# Reading side-chain replacements in a minibinder for a nitrite reductase subunit

A tryptophan in a surface loop is the landmark of this site on the small subunit of nitrite reductase (NADH) from Actinomycetes. The binder was a 90-residue miniprotein, and each trial changed the best design so far. However plausible they look, the structures and binding effects here were computed, not measured.

Target sequence: MTWTTVCRYDDLLPERGVAALVGDRQLALFRCHDGQLFAIGNQDPFTGAWVLARGLVGSRARHRTVASPLHRQIFDLRTGECLDEQGVTVPVYEVRARAGMVEVKVA

Starting binder: PRERLVFRYEVEGKKLEVDQIFSRQISPTMKKQMDQSFRAFFKLYVEKGISDEEILKEIREIAWDFAEILGGGKQPSSEVLLNLEVKIKN

In silico complex, binder last:
């Protein structure tokens, strides 16, 4: 398990997702308005499409979220859980900012 | 070496063809992800009665998203995806 540099922290736009390929994994990275970083799998589990980075970042109650652009299902960015359907999750990856770079830890 | 990838789908009598020329060989994993994305969008939009024009627009955007990912921020997507033709036939 290793930390992989993905991009510069300052290159991420607040409340915008970017897709990134780390090894064989396609991730969705998010920088929220408060500067927190989240990394989840990019695949929408309901359709199979690799699109979560295009989703709408938001919040529901205390959850920081992304809504899929296809079916509007909402995923918790911290846990990967779908808030609209029990038992559905997406992978979550550790992510950090270090020396101005965004790093992700995959497997 | 260049690679040509052609994806074809049929839903409710509509036929989608996505014909792509890449400046590189595309991994089997990436080909599967492209197939999953094109198939899911086409099926959903046809079933929802979305216009062919809008379907074509979304399919082209997905194709360019993959080119951008493959470029990895180091190579412009226009240098990764050299040609893209998307057609729907009823």
């Amino acid at each position: 398990m290793t930390w992989t540099t993905v991009c510069r922290y300052d290159d991420l736009l607040p409340e915008r997702g970017v897709a990134a390929l780390v090894g064989d994994r396609q991730l969705a990275l998010f920088r929220c308005h408060d500067g927190q970083l989240f990394a989840i799998g990019n695949q929408d589990p309901f359709t199979g499409a690799w699109v979560l980075a295009r989703g709408l970042v938001g919040s529901r109650a205390r959850h920081r979220t992304v809504a899929s652009p296809l079916h509007r299902q909402i995923f918790d960015l911290r846990t990967g859980e779908c808030l609209d359907e029990q038992g559905v999750t997406v992978p979550v990856y550790e992510v950090r900012a270090r020396a101005g770079m965004v790093e992700v830890k995959v497997a | 070496p260049r690679e040509r990838l052609v994806f074809r789908y049929e839903v409710e009598g509509k036929k989608l063809e996505v014909d792509q020329i890449f400046s590189r060989q595309i991994s089997p994993t990436m080909k599967k992800q492209m197939d999953q994305s094109f198939r899911a969008f086409f099926k959903l939009y046809v079933e929802k009665g979305i216009s062919d024009e809008e379907i074509l627009k979304e399919i082209r955007e997905i194709a360019w998203d993959f080119a951008e990912i493959l470029g990895g921020g180091k190579q412009p997507s226009s240098e990764v995806l050299l040609n893209l033709e998307v057609k729907i036939k009823n």

In the starting model, the binder's first helix ran past that tryptophan, Trp50. Binder Gln33 lay against it, Gln36 hydrogen-bonded to it, and Ser37 bonded to its backbone. Binder Met30 touched target Leu21, while binder Ala40, Phe41 and Leu44 covered target Thr47, Ala49, Val51, Leu70 and His71. From the second helix, binder Glu58, Glu61 and Asp65 formed salt bridges with target Arg54, and binder Ile69 rested on target Ala19 and Gln26.

## Trial 1: Q33Y

For Q33Y, the predicted binding verdict was unfavorable. Binder Gln33 had hydrogen-bonded to target Gln26 while leaning on Trp50, but the tyrosine variant could not be placed reliably. A rigid ring may have fitted poorly between those neighbors, and glutamine stayed.

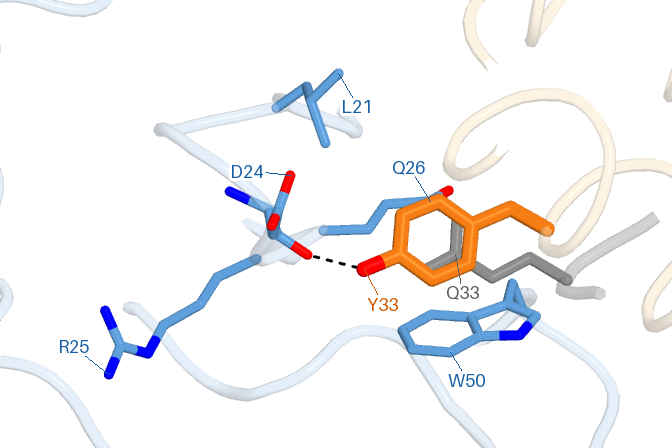
Q33Y, with the old side chain in gray, the new one in orange, and target Leu21, Asp24, Arg25, Gln26 and Trp50 in blue. Here and below, any dashes link polar atoms that lie close in one sampled model; the description keeps to bonds found in a majority of the models.

## Trial 2: S37L

As a variant of the best design so far, S37L was a weaker predicted binder and was dropped. Binder Ser37 had touched target Ala49 and bonded to the Trp50 backbone. Leucine has no hydroxyl to make that bond, which could explain the loss, although the variant's position on the target was uncertain.

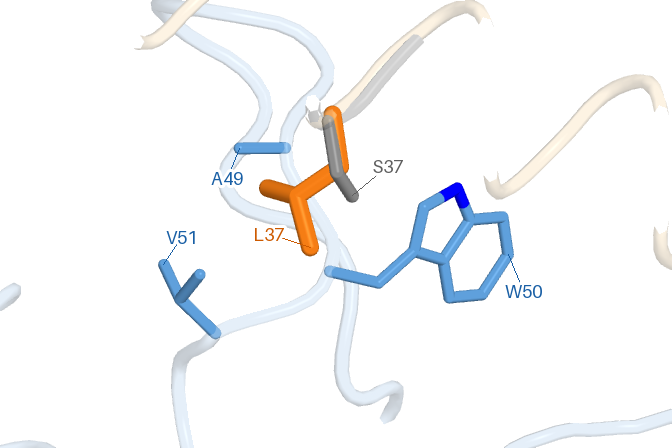
S37L laid onto the earlier design's pose, beside target Ala49, Trp50 and Val51.

## Trial 3: Q36K

With Q36K, predicted affinity fell below that of the best design so far. Binder Gln36 had hydrogen-bonded to target Trp50, and no dependable arrangement emerged for lysine. An amide can accept a hydrogen bond from tryptophan's ring NH whereas a charged lysine cannot, which is one possible reason. The starting design stood.

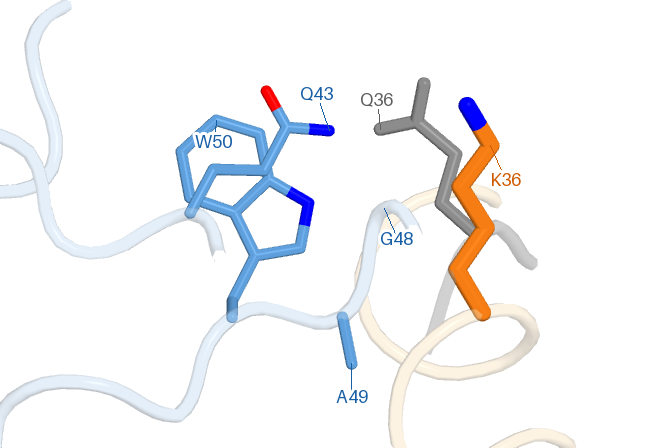
Q36K near target Gln43, Gly48, Ala49 and Trp50.

## Trial 4: Q33V

The binder bearing Q33V was predicted to stick far worse than the best design so far, and was set aside. Its placement was too uncertain to read contacts from. Short, nonpolar valine could not reproduce the bond from binder Gln33 to target Gln26, and it may also have fallen short of target Trp50.

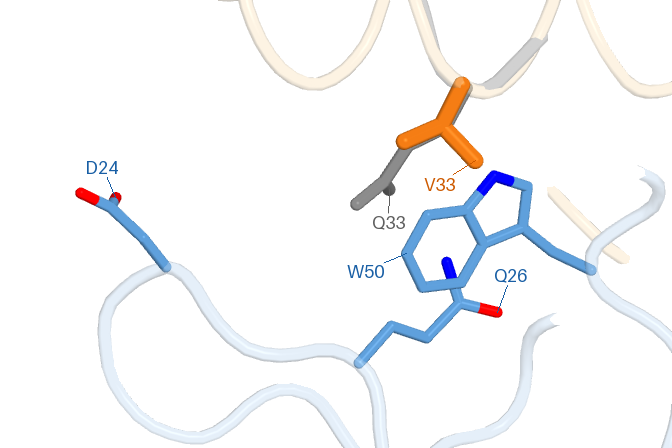
Q33V superimposed on the earlier design's pose, with target Asp24, Gln26 and Trp50.

## Trial 5: S37T

For S37T, the computed verdict on binding was strongly favorable, and the replacement was carried forward. Like serine, binder Thr37 touched target Ala49 and bonded to the Trp50 backbone. Elsewhere, binder Ala40, Phe41 and Ile69 lost touch with target Thr47, Ala49 and Gln26, respectively.

These contacts did not explain so large a gain. Perhaps threonine's extra methyl group filled a small gap or steadied the hydroxyl in its bonding orientation.

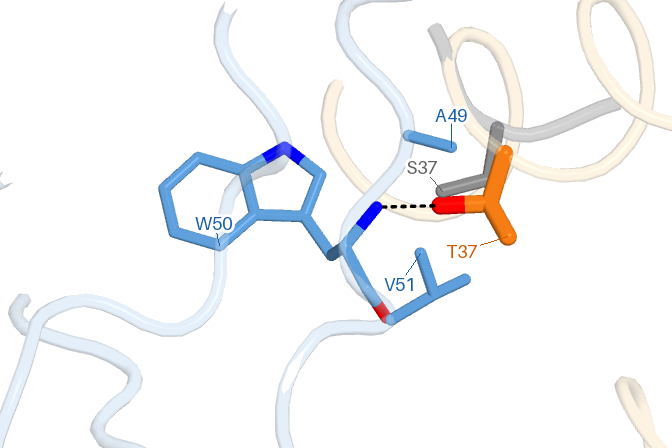
S37T alongside target Ala49, Trp50 and Val51.

## Trial 6: Q36L and T37Y

Compared with the best design so far, Q36L with T37Y made a far weaker predicted binder, and neither was kept. Binder Gln36 and Thr37 had both hydrogen-bonded to target Trp50, and without them no trustworthy complex emerged. Leucine's side chain cannot make such a bond, and tyrosine probably held its hydroxyl too far out, but their effects could not be separated.

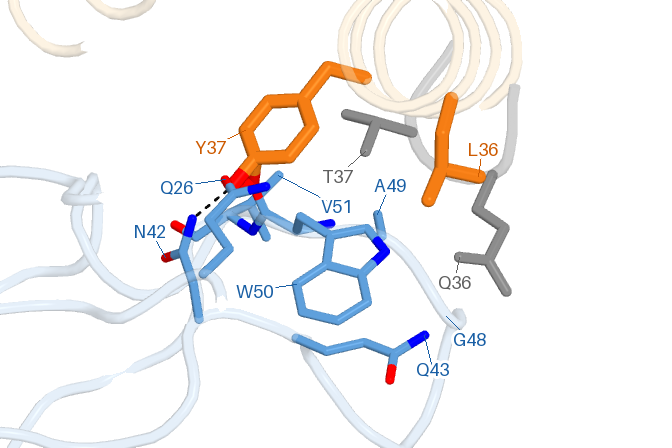
T37Y and Q36L among target Gln26, Asn42, Gln43 and Gly48 through Val51.

## Trial 7: I62R

With I62R, predicted affinity improved, giving a new best design so far. On the second helix, binder Ile62 had only grazed target Arg54. Arginine put a positive charge beside that positive residue, and binder Glu58 lost its salt bridge to it.

Both changes would normally look costly. However, binder Ala40 gained contact with target Thr47 and Ala49, as did binder Phe41 with Ala49, so better seating of the first helix may have outweighed the repulsion.

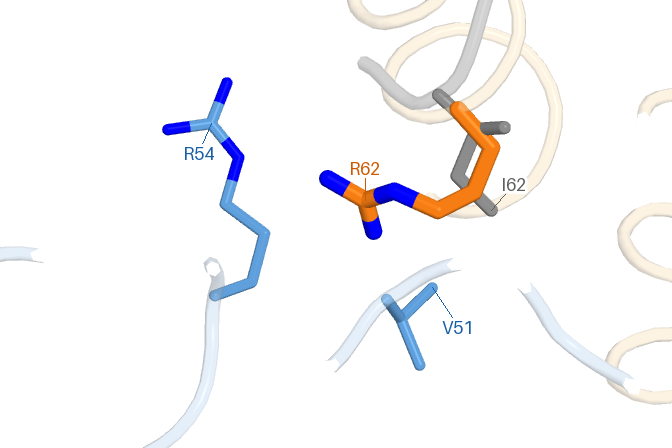
I62R next to target Val51 and Arg54.

## Trial 8: I69F

The binder carrying I69F was expected to hold the target far less well than the best design so far. Binder Ile69 had rested on target Ala19, Leu21 and Gln26. Phenylalanine kept these and added Ala20, but binder Met30 came away from target Leu21. The ring may have been too bulky for this strand surface, and isoleucine remained.

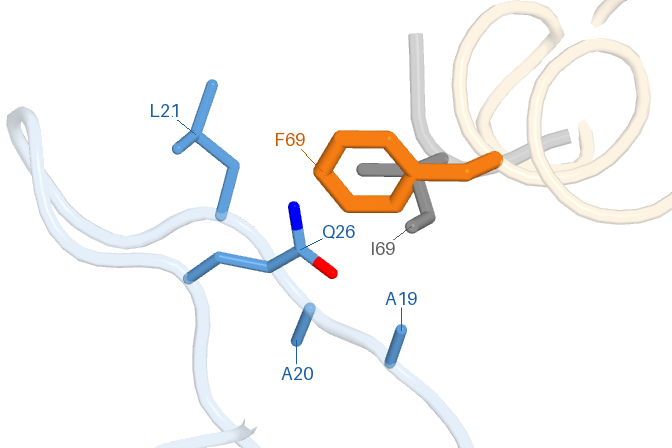
I69F against target Ala19, Ala20, Leu21 and Gln26.

## Trial 9: Q33W and I69M

For Q33W with I69M, the predicted verdict was strongly unfavorable, and both were discarded. Binder Trp33 spread across target Leu21, Asp24, Arg25, Gln26 and Trp50 but lacked glutamine's hydrogen bond to Gln26. Binder Met69 kept target Leu21 and Gln26 and lost Ala19. Covering polar groups without bonding to them can be costly, though either replacement could have caused the drop.

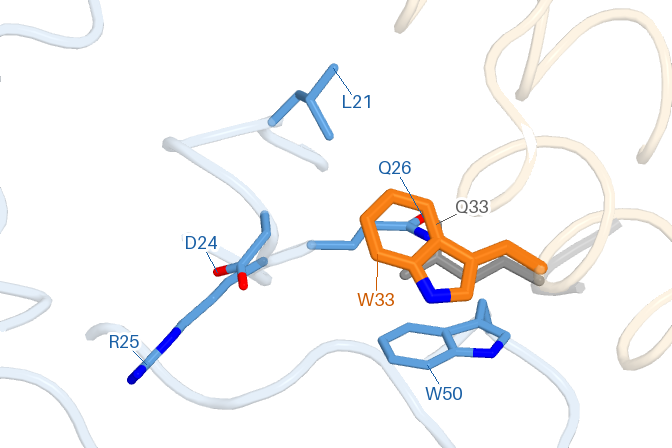
Q33W with target Leu21, Asp24, Arg25, Gln26 and Trp50.

## Trial 10: K31R, Q33N, F41L and I88F

The variant combining K31R, Q33N, F41L and I88F was predicted to be about as effective as the best design so far, which stayed in place. Binder positions 31 and 88 had no lasting target contact before or after. Binder Asn33 hydrogen-bonded to target Trp50 instead of Gln26, and binder Leu41 kept target Leu70 but gave up Ala49 and Val51.

Elsewhere, binder Thr29 met target Asp24, binder Arg62 settled against target Arg54, and binder Glu68 lost a salt bridge to Arg54. Gains and losses may have cancelled.

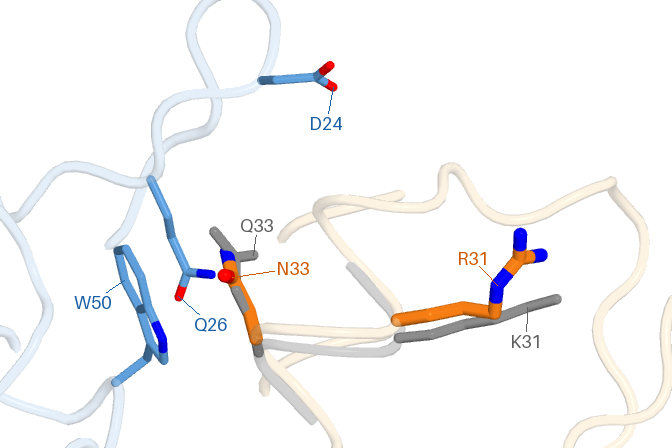
Q33N and K31R, shown with target Asp24, Gln26 and Trp50.

## Trial 11: F66Y

With F66Y, computed affinity dropped far below that of the best design so far, so phenylalanine stayed. Either ring at this position on the binder's second helix only brushed target Gln26 and Trp50, leaving the result unexplained by contacts. One possibility is that the added hydroxyl was buried without a partner.

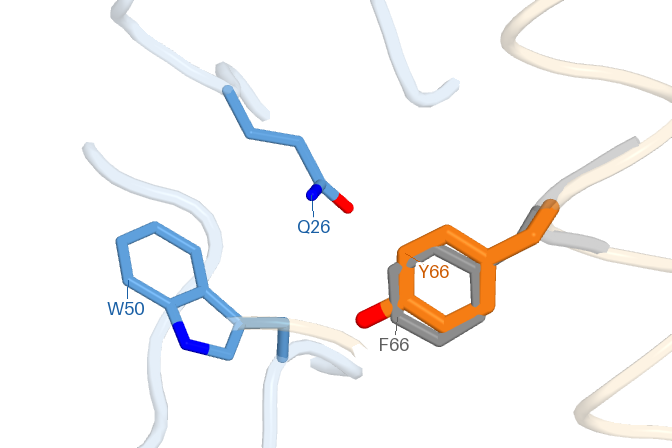
F66Y near target Gln26 and Trp50.

## Trial 12: L44M

The binder bearing L44M was predicted to stick about as well as the best design so far, and was not adopted. Methionine lay against target Leu70 and His71 just as leucine had, while binder Ala40 lost contact with target Ala49. A similarly sized hydrophobic side chain apparently did much the same job.

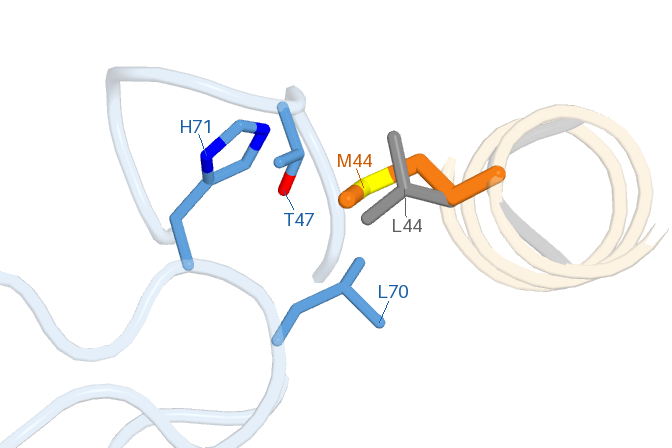
L44M beside target Thr47, Leu70 and His71.

## Trial 13: Q33R and L44R

For Q33R with L44R, the modelled binding verdict was favorable, and both were carried forward. Binder Arg33 still leaned on target Trp50 but bonded to the backbone of Asp24 in place of Gln26. Binder Arg44 kept leucine's contacts with target Leu70 and His71, and binder Ala40 parted from target Ala49.

Arginine combines a flexible carbon stem with a tip that donates hydrogen bonds, which plausibly suited position 33. Neither replacement was tested alone, so the credit belonged to the pair.

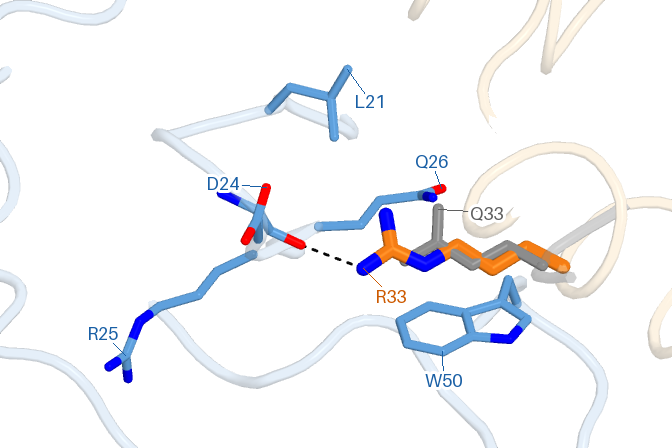
Q33R among target Leu21, Asp24, Arg25, Gln26 and Trp50.

## Trial 14: R62V

As a variant of the best design so far, R62V was a roughly equal predicted binder, and arginine was retained. Valine removed the like charge near target Arg54 and made no persistent contact itself. Binder Glu61 took up a salt bridge with Arg54 as binder Glu68 lost one, and binder Arg44 bonded to the backbone of target Leu70. These adjustments may have compensated, suggesting that arginine was not essential at position 62.

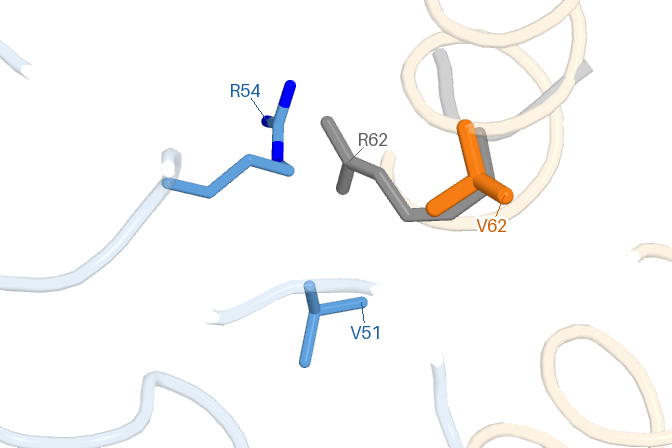
R62V with target Val51 and Arg54.

## Trial 15: F41V, R44V, E61S and I69L

With F41V, R44V, E61S and I69L together, predicted affinity improved, and the set became the best design so far. Binder Val41 kept target Leu70 but lost Val51, and binder Val44 kept target His71 but lost Leu70. Binder position 61 had no steady partner either way, while binder Leu69 added target Ala20 to isoleucine's contacts.

Binder Ala40 also regained target Ala49, and binder Lys48 bonded to the backbone of target Leu70. Smaller side chains may have let the first helix settle closer, but no single replacement could be credited.

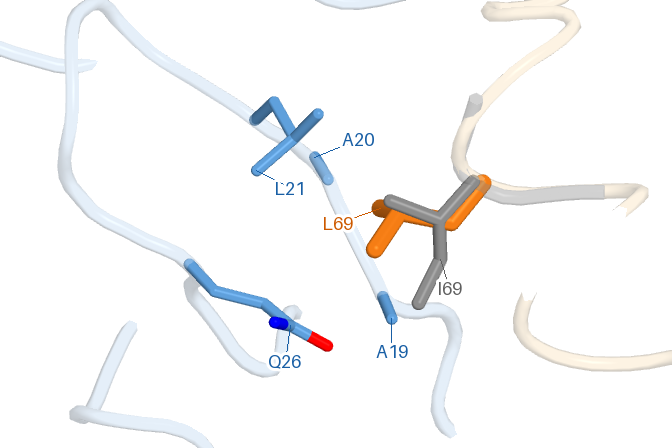
I69L against target Ala19, Ala20, Leu21 and Gln26.

## Trial 16: V44L and D65E

The binder carrying V44L and D65E was predicted to stick worse than the best design so far, and was dropped. Binder Leu44 reached target Leu70 as well as His71, binder Glu65 preserved the salt bridge to target Arg54, and binder Arg33 gained a bond to target Gln26.

However, binder Ala40, Tyr45 and Glu68 lost their respective contacts with target Ala49, Leu70 and Arg54. Either longer side chain may have displaced its neighbors.

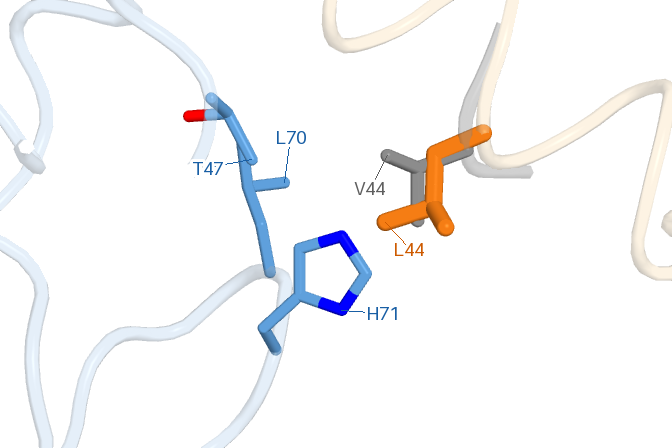
V44L near target Thr47, Leu70 and His71.

## Trial 17: Q36I, V44E, R62S and D65A

For Q36I, V44E, R62S and D65A, the predicted verdict was unfavorable, and none was kept. Binder Ile36 touched target Gly48 instead of bonding to Trp50. Binder Glu44 reached target Thr47 and hydrogen-bonded to His71, while binder Ala40 lost target Thr47 and Ala49.

Target Arg54 gained a hydrogen bond from binder Ser62 and a salt bridge from Glu58, but lost its bridges to binder positions 65 and 68, with Ala65 scarcely reaching it. The new polar contacts apparently did not repay the losses.

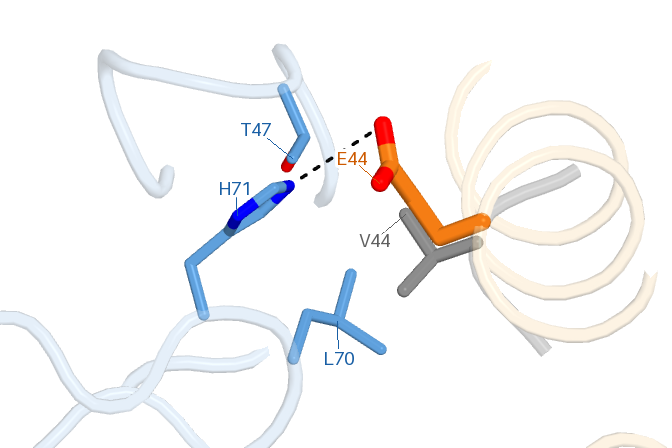
V44E beside target Thr47, Leu70 and His71.

## The final design and what this target wants

The best design overall came from trial 15 and was predicted to bind far better than the start, with a confidently modelled interface. It carried Q33R, S37T, F41V, L44V, E61S, I62R and I69L.

Final binder: PRERLVFRYEVEGKKLEVDQIFSRQISPTMKKRMDQTFRAVFKVYVEKGISDEEILKEIRSRAWDFAELLGGGKQPSSEVLLNLEVKIKN

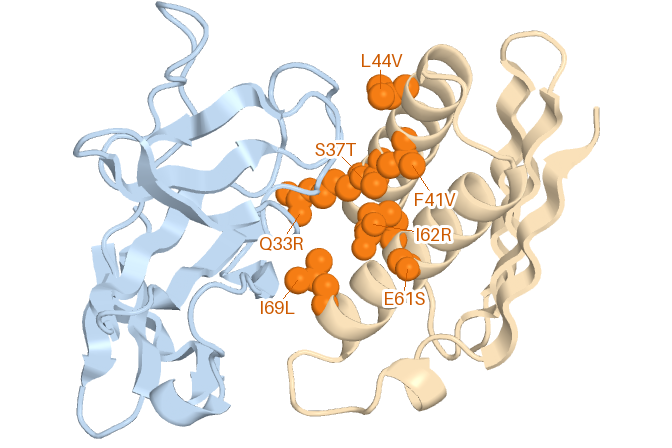
The whole final complex, with the target in pale blue, the binder in pale orange, and side chains that differ from the start as orange spheres.

Around target Trp50, the predictions favored side chains that could hydrogen-bond. Threonine at binder position 37 had the clearest support, joined by glutamine at 36 and a flexible polar residue such as arginine at 33.

Along target Thr47, Ala49, Leu70 and His71, the favored design used compact binder residues, Ala40, Val41 and Val44, backed by Tyr45 and Lys48, although position 44 tolerated longer chains in earlier designs. The strand surface around target Leu21 suited binder Met30 and a branched aliphatic residue, leucine or isoleucine, at 69. Target Arg54 was paired with acidic binder residues, Asp65 and Glu68, though neither was tested alone.

The predictions argued against aromatics or valine at binder position 33, lysine at 36, bulky residues at 37, tyrosine at 66 and phenylalanine at 69. They generally favored a side chain that preserved hydrogen bonding and left room for its neighbors over one that simply touched more of the target.